A nanobody at the helical face of ComFB

A lysine on a helix of the competence protein ComFB, from Clostridiaceae, lay at the centre of this site, touched by all three binding loops of a nanobody. The structures and binding effects described here came from computation, not measurement.

Target sequence, possibly one domain of the protein: MTLYNFMETEAKYHLKEVLNKYPTACKCEECKNDILAIALNNLPPKYISRSIGEVSSKLKSQLEGQFPADILRELTKATEIVIRNPRHK

Starting nanobody: QVQLVESGGSLVQPGGSLRLSCAASGRNSRILQMGWFRQAPGKEREFVAAIDLILDTTNYADSAKGRFTLSRDNTKNTVYLQMNSLKPDDTAVYYCAADHGVEISRRPEDYVYWGQGTQVTVSS

Folding the sequences together gives this model.
């Protein structure tokens, strides 16, 4: 847990905002994971360490400001793909 | 940062039910996981249940499975633990915990935020 891909946590955090734009999309765990997988495979990884210190908090704040547009774009594209190709029903 | 406040702990008879709640407040810290641990006197904190706030998937300890149900209010940062068929062995301080990791963990050391705890006592 001390090293993680910041893009995974951010993509997951932003997923709800994207799905709110698609009220008829399936919101089951599998479909959400399909969206995340497609989006993350089109985003660069950004590994950071989990830390208690002030420096780590500032780094996270900077990264949280840099990528939201890219993340939202890729999540939107992934959501549209999954809607057209649902794994169930 | 994030503050967690538990409520709902009480004295109940064996076989009874309780609903615990945990409200999360504070500046957005991107929490993704919330759950419940418990600690009886002289024992280590043990995992009870947790929910992934994005995927809405849940994970239950064997001791809770079938008796406890974890849910949340989508419009609030609040998680609920419905505890049914309570037994004296369920007597403990129940702690709400939260983390920003991508997967649910059963280990207390993996959770960054903790509430103060709420006492649940099951006795006749």
């Amino acid at each position: 847990m001390t090293l993680y891909n910041f893009m995974e946590t951010e993509a997951k955090y932003h997923l709800k905002e994207v799905l709110n734009k698609y009220p008829t999309a399936c919101k089951c765990e599998e479909c959400k994971n399909d969206i995340l997988a497609i989006a993350l495979n089109n985003l660069p990884p950004k590994y950071i360490s989990r830390s208690i210190g002030e420096v780590s908090s500032k780094l996270k704040s900077q990264l949280e400001g840099q990528f939201p547009a890219d993340i939202l774009r890729e999540l939107t594209k992934a959501t549209e793909i999954v809607i057209r190709n649902p794994r169930h029903k | 940062q994030v503050q967690l406040v538990e409520s709902g702990g009480s004295l109940v008879q064996p076989g009874g039910s309780l609903r615990l709640s945990c409200a999360a407040s504070g500046r957005n810290s991107r929490i993704l996981q919330m759950g419940w641990f418990r600690q009886a006197p002289g024992k280590e904190r043990e995992f009870v249940a947790a929910i992934d706030l994005i995927l809405d998937t849940t994970n239950y300890a064997d001791s809770a499975k079938g008796r406890f149900t974890l849910s949340r209010d989508n419009t609030k940062n609040t998680v609920y633990l419905q505890m049914n068929s309570l037994k004296p062995d369920d007597t403990a301080v129940y702690y709400c915990a939260a983390d920003h990791g991508v997967e649910i963990s059963r280990r207390p050391e993996d959770y960054v935020y903790w509430g103060q705890g709420t006492q649940v006592t099951v006795s006749s």

Residues are numbered sequentially along each chain. The central lysine was the target's Lys12. Every edit was made in the nanobody, on the best design so far, called the template.

The first mutant, R30G, removed a CDR1 arginine that lay against target Tyr13 and formed salt bridges with Glu10 and Glu64. It was predicted to grip the target far less firmly than the template. No reliable pose emerged, probably because glycine supplies neither charge nor a side chain to pack.

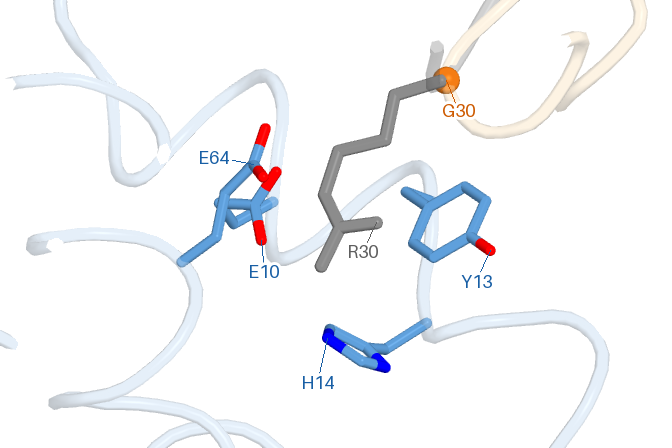
R30G near target Glu10, Tyr13 and Glu64, with the old side chain gray, the new one orange and target residues blue. Throughout, dashed lines are the polar contacts of just the one model drawn; the text counts only contacts that most of the models share.

I54V and L55I in CDR2 came with D99N in CDR3. Ile54 had touched target Lys12, Leu15 and Lys32, Leu55 had touched Lys12, Glu29, Lys32 and Asn33, and Asp99 had paired with Arg50. Under these edits, predicted binding was worse. Val54 kept its contacts, but Ile55 reached only target Lys32, and both Asn99 and the unedited Asp110 lost hold of Arg50. Reduced packing or the missing charge could have been responsible.

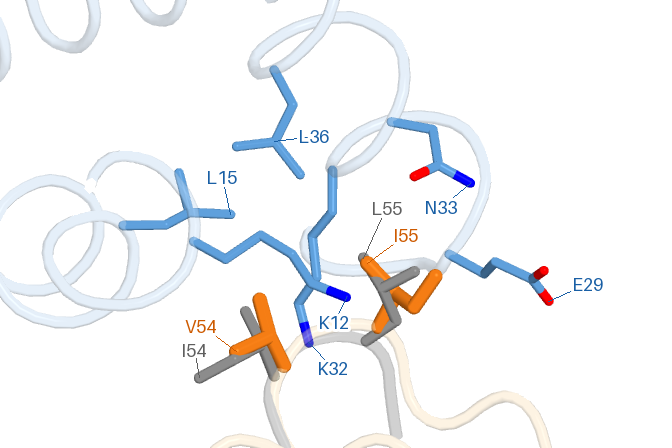
L55I and I54V near target Lys12, Leu15, Glu29 and Lys32.

H100F replaced a CDR3 histidine that only grazed target Thr9, Arg50 and Lys60. Once it was made, the modelled interaction was strengthened. Phe100 rested on target Tyr4 and Arg50, whose ring and flat guanidinium group probably suited a nonpolar aromatic partner. This mutant became the template.

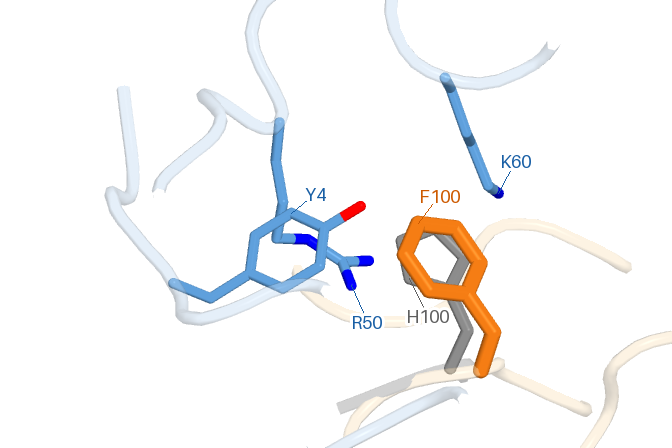
H100F near target Tyr4, Arg50 and Lys60.

V102I enlarged a CDR3 valine that lay against target Glu8, Thr9 and Lys12, with a backbone hydrogen bond to the lysine. Our model estimated that binding hardly changed. Isoleucine made the same contacts, so its extra carbon apparently added little, and the edit was not kept.

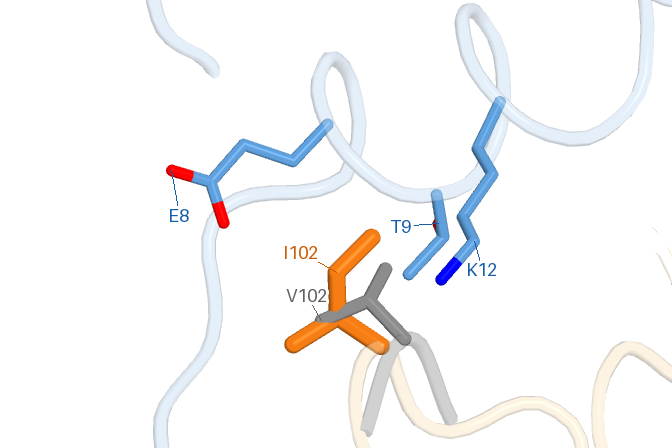
V102I near target Glu8, Thr9 and Lys12.

L53F altered a CDR2 leucine with no lasting target contact. With it, the predicted complex seemed far more loosely bound and had no dependable pose. Contacts did not explain this, though the ring may have disturbed the loop.

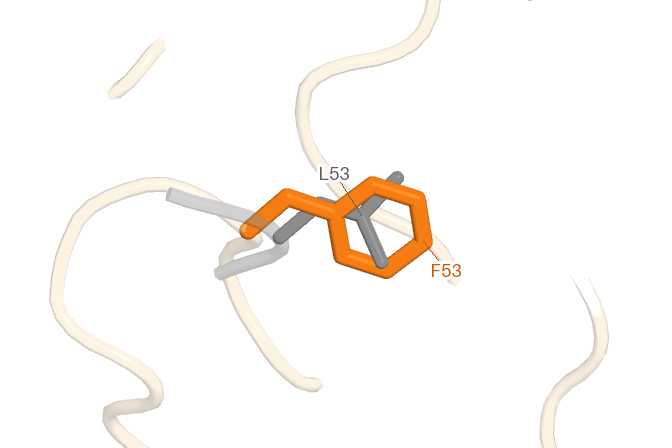
L53F, with no target residue close enough to be drawn.

The next mutant combined N28P, L55F and V102I. Asn28 in CDR1 had no regular partner, Leu55 touched target Lys12, Glu29 and Lys32, and Val102 lay on Glu8, Thr9 and Lys12. The resulting binder was predicted to hold the target far less firmly, with no trustworthy pose. Since V102I alone had been neutral, the other edits or the combination were the likelier cause.

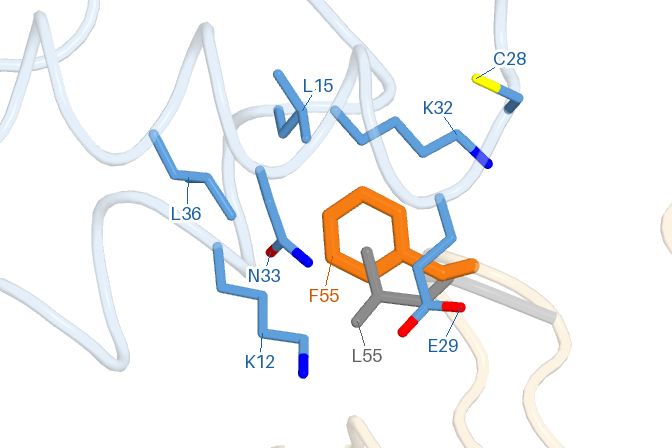
L55F near target Lys12, Leu15, Glu29 and Lys32.

I54W, L55S and D99L changed the two CDR2 residues that met target Lys12 and Lys32, along with the partner of Arg50. Computed binding was much worse, and the binder found no convincing placement. Altered packing and a lost salt bridge were both plausible reasons.

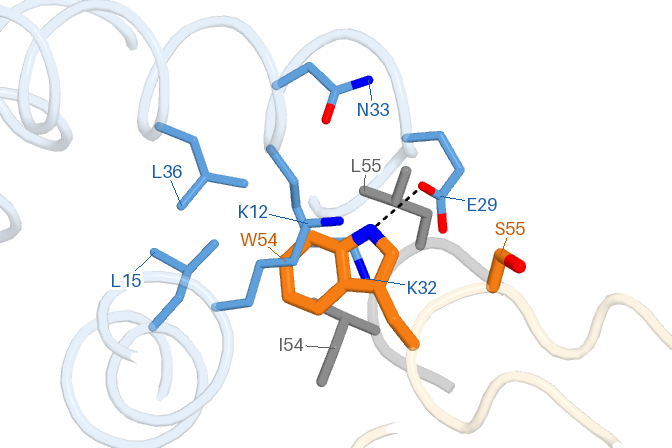
I54W and L55S near target Lys12, Leu15, Glu29 and Lys32.

L53W, T57R and G101D followed. Leu53 had no steady contact, Thr57 in CDR2 rested on target Glu29, and Gly101 in CDR3 brushed Arg50. The modelled interaction was severely undermined, leaving the pose uncertain. Both new charges looked complementary to their target neighbours, but three larger side chains may have been hard to accommodate.

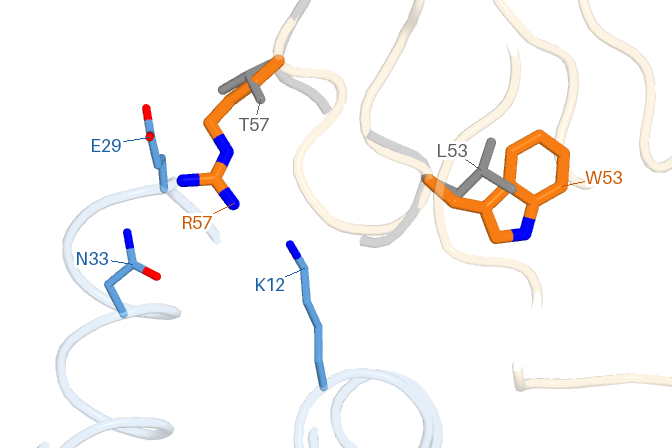
T57R and L53W near target Lys12, Glu29 and Asn33.

S29L was then joined to L55F and V102I. Ser29 in CDR1 skimmed target Tyr13, while Leu55 and Val102 flanked Lys12 as before. Our model estimated that the set boosted binding, and it became the template. The pose shifted, placing Phe55 against target Leu15, Leu19 and the lysines Lys12, Lys16 and Lys32, whose long carbon chains can cradle a ring. Phe100 gained target Phe6 and a backbone hydrogen bond to Thr9. Ile54 exchanged target Leu15 for Tyr13, and both it and Asp56 lost their bonds to Lys32. Leu29 had no steady contact, yet the other two edits had fared badly alongside N28P, suggesting that their value depended on CDR1.

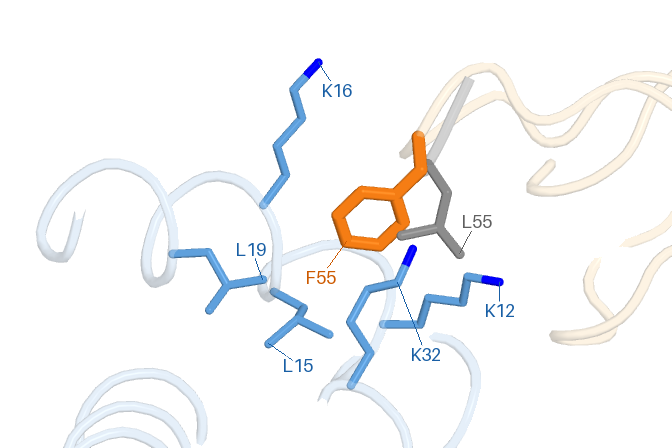
L55F near target Lys12, Leu15, Lys16, Leu19 and Lys32.

M34L changed a CDR1 methionine that did not engage the target. With it, the modelled complex seemed about as tightly bound. Leu34 also made no contact, and although Asn28 gained a hydrogen bond to target Glu64, the template stayed as it was.

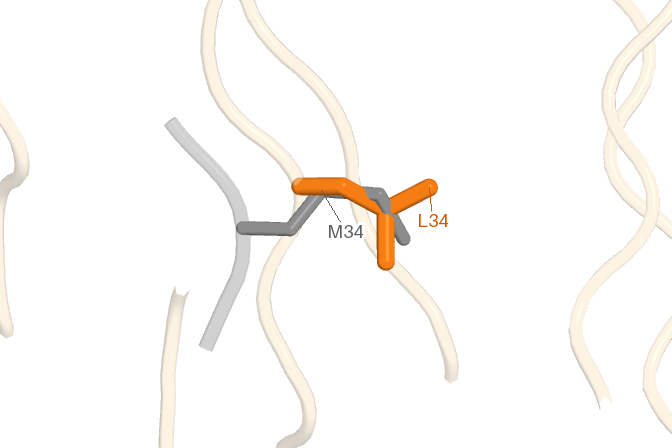
M34L, with no target residue close enough to be drawn.

V112T put a hydroxyl on a CDR3 residue at the fringe of target Arg50. It yielded a binder with a far weaker predicted grip and no reliable pose. So faint a contact offered no explanation.

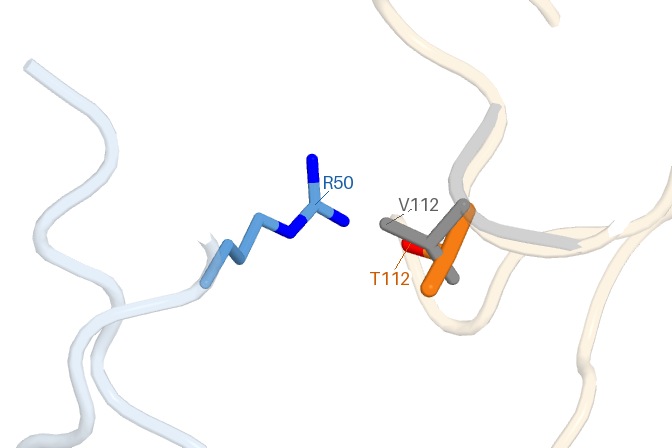
V112T near target Arg50.

R27D, F100W and I102D came together. Arg27 in CDR1 grazed target Lys60, Phe100 lay among Tyr4, Phe6, Ile48 and Arg50, and Ile102 touched Glu8 and Lys12. Under these edits, predicted binding was far worse and the pose unresolved. Tryptophan may have been too large, or Asp102 repelled by target Glu8.

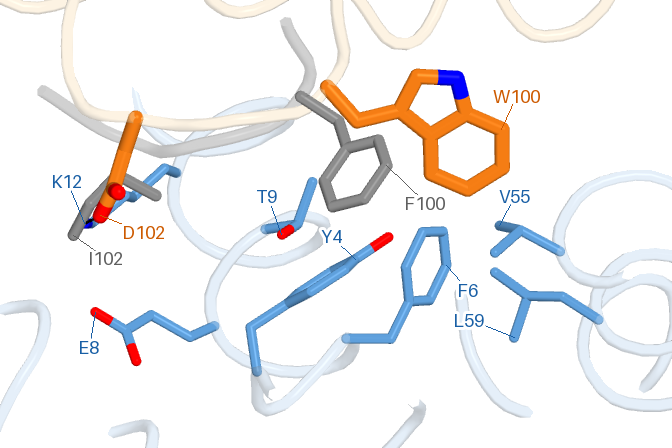
F100W and I102D near target Tyr4, Phe6, Glu8 and Lys12.

The next mutant carried R30W, D99T and V112E. Arg30 now touched target Phe6, Thr9 and Tyr13 and paired with Glu10, while Asp99 paired with Arg50 and Val112 brushed it. The computed interaction was greatly weakened, with no credible pose. Removing two salt bridges at once was a likely cause.

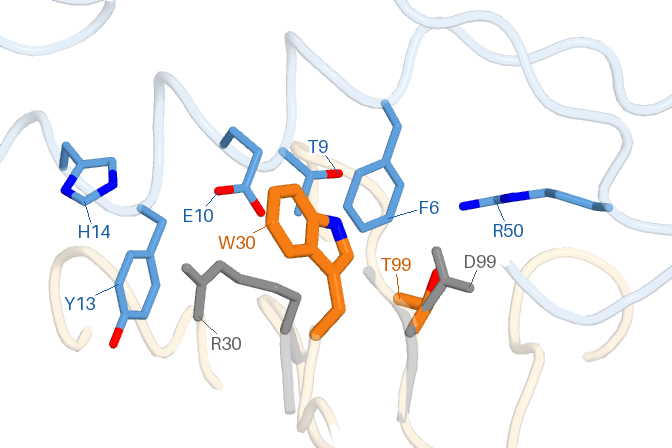
R30W and D99T near target Phe6, Glu10, Tyr13 and Arg50.

N28D, D52F and I102P altered a light contact with target Lys60, a CDR2 salt bridge to Lys12, and the CDR3 residue whose backbone bonded to that same lysine. Our model estimated that they sharply diminished binding, and it settled on no pose. Phenylalanine lacks the charge and proline constrains the backbone, so the hold on target Lys12 may have suffered from both sides.

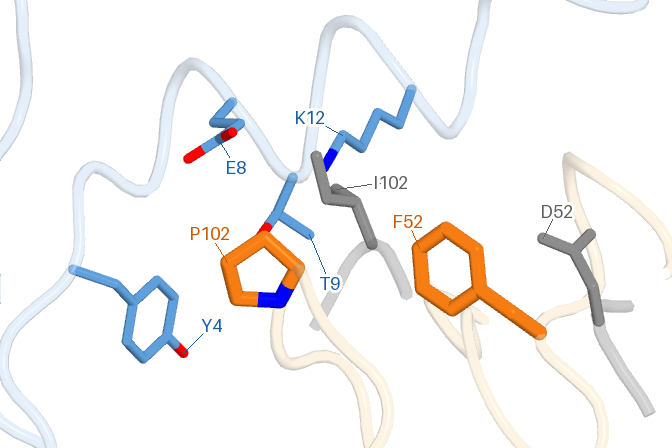
I102P and D52F near target Glu8, Thr9 and Lys12.

N28P, L32I and V112T were then combined. Asn28 and Val112 grazed target Lys60 and Arg50 respectively, and Leu32 in CDR1 lay on Thr9, Lys12 and Tyr13. The predicted complex seemed more tightly bound, and this mutant became the template. Ile32 kept those contacts, Thr112 remained peripheral, and Pro28 formed a backbone hydrogen bond to target Lys60. The nanobody's Gln1 and Val2 gained backbone hydrogen bonds to target Glu54. Proline may have steadied CDR1, but no edit could be credited alone, and both N28P and V112T had appeared in much poorer mutants.

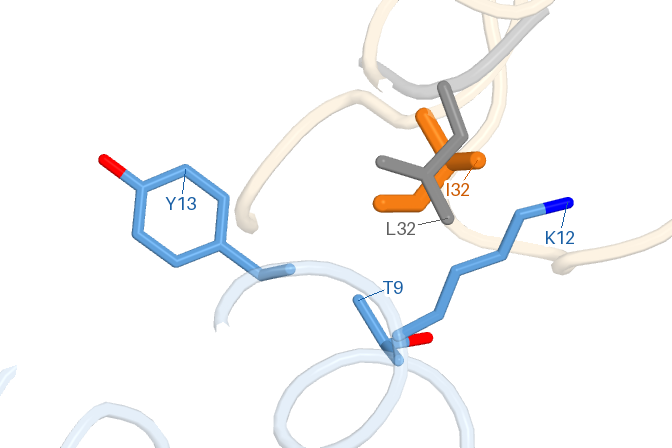
L32I near target Thr9, Lys12 and Tyr13.

R27L, R30S and F100T replaced Arg27, now hydrogen-bonded to target Ser57, Arg30, which bridged Glu10 and Glu64, and Phe100, which lay on the patch around Tyr4. The binder was expected to grip far less firmly and had no dependable pose. The shorter side chains probably could not sustain these contacts.

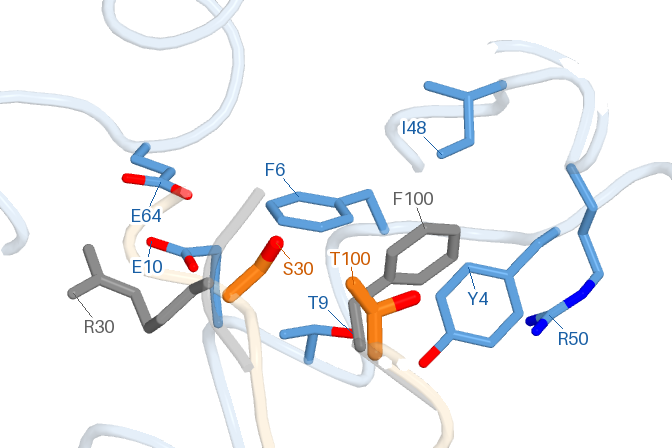
R30S and F100T near target Tyr4, Phe6, Glu10, Arg50 and Glu64.

R30Y alone replaced the arginine that paired with both target glutamates and hydrogen-bonded to Tyr13. Modelled binding was worse. Tyr30 packed against target Phe6, Thr9 and Glu10 without salt bridges, and Gln1 and Val2 lost target Glu54. New contacts from Phe100 to target Val55 and from Thr112 to Arg50 and Gly53 apparently could not make up for the missing charge.

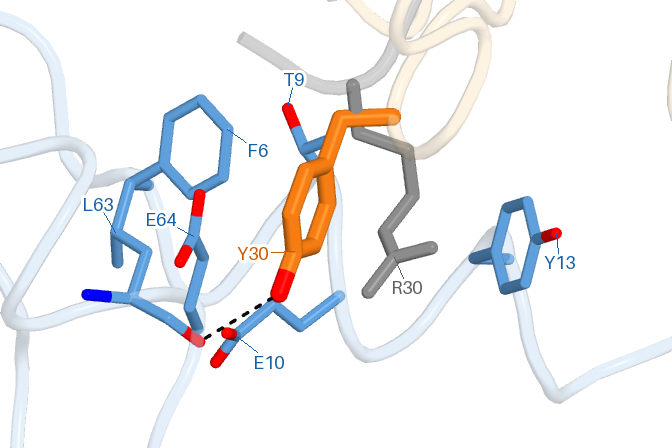
R30Y near target Phe6, Thr9, Glu10, Tyr13 and Glu64.

R30G, Q33V and I102G changed that same arginine, a CDR1 glutamine with no regular contact, and the isoleucine on target Glu8 and Lys12. The predicted interaction was badly undermined, and no pose was secure. Given its earlier effect alone, R30G may have sufficed.

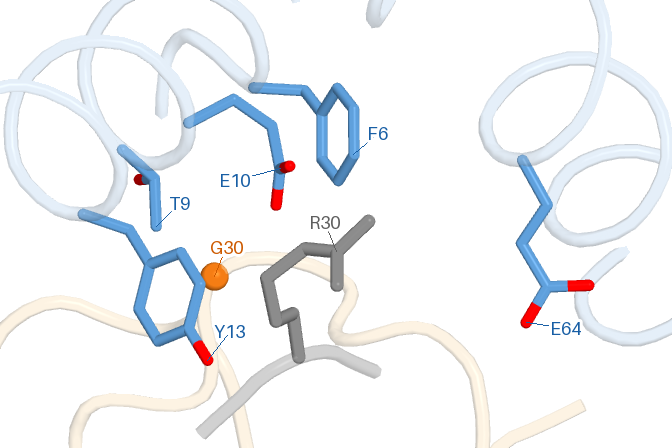
R30G near target Glu10, Tyr13 and Glu64.

The best design overall carried N28P, S29L, L32I, L55F, H100F, V102I and V112T. It was predicted to bind far better than the starting nanobody, with a confidently modelled interface.

Final nanobody: QVQLVESGGSLVQPGGSLRLSCAASGRPLRIIQMGWFRQAPGKEREFVAAIDLIFDTTNYADSAKGRFTLSRDNTKNTVYLQMNSLKPDDTAVYYCAADFGIEISRRPEDYTYWGQGTQVTVSS

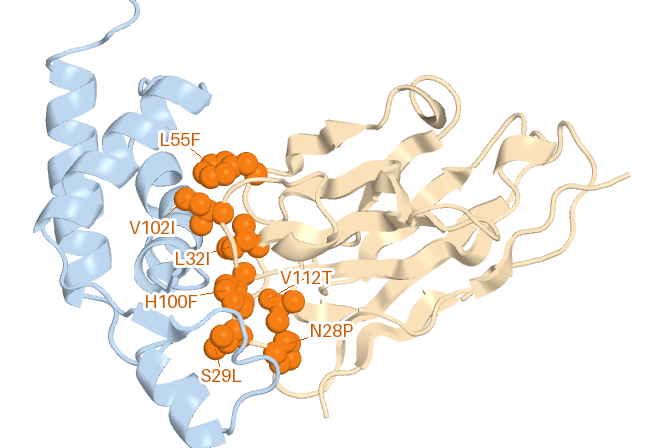
The final complex, with the target pale blue, the binder pale orange and the side chains that differ from the start as orange spheres.

The predictions favored a binder that met this target's charges and covered the nonpolar surfaces between them. Arginine at binder position 30 suited target Glu10, Tyr13 and Glu64, and every mutant that replaced it fared worse. Aspartates at 52 and 99 paired with target Lys12 and Arg50, although neither was tested alone. Aliphatic residues at 32, 54 and 102 surrounded target Lys12, with valine and isoleucine comparable at 102.

Phenylalanine was favored at binder position 100, against target Tyr4, Phe6, Ile48 and Arg50, and was the only gain traced to a single edit. A second phenylalanine at 55 fitted beside target Leu15 and Leu19 when accompanied by Leu29, which in the final model lay on target Phe6, Val55 and Leu63. The predictions argued against removing the charged anchors, putting a large ring at 53, or placing aspartate, proline or glycine at 102, though the last were tried only in combinations. Edits at 28, 55 and 112 were favored only in particular company.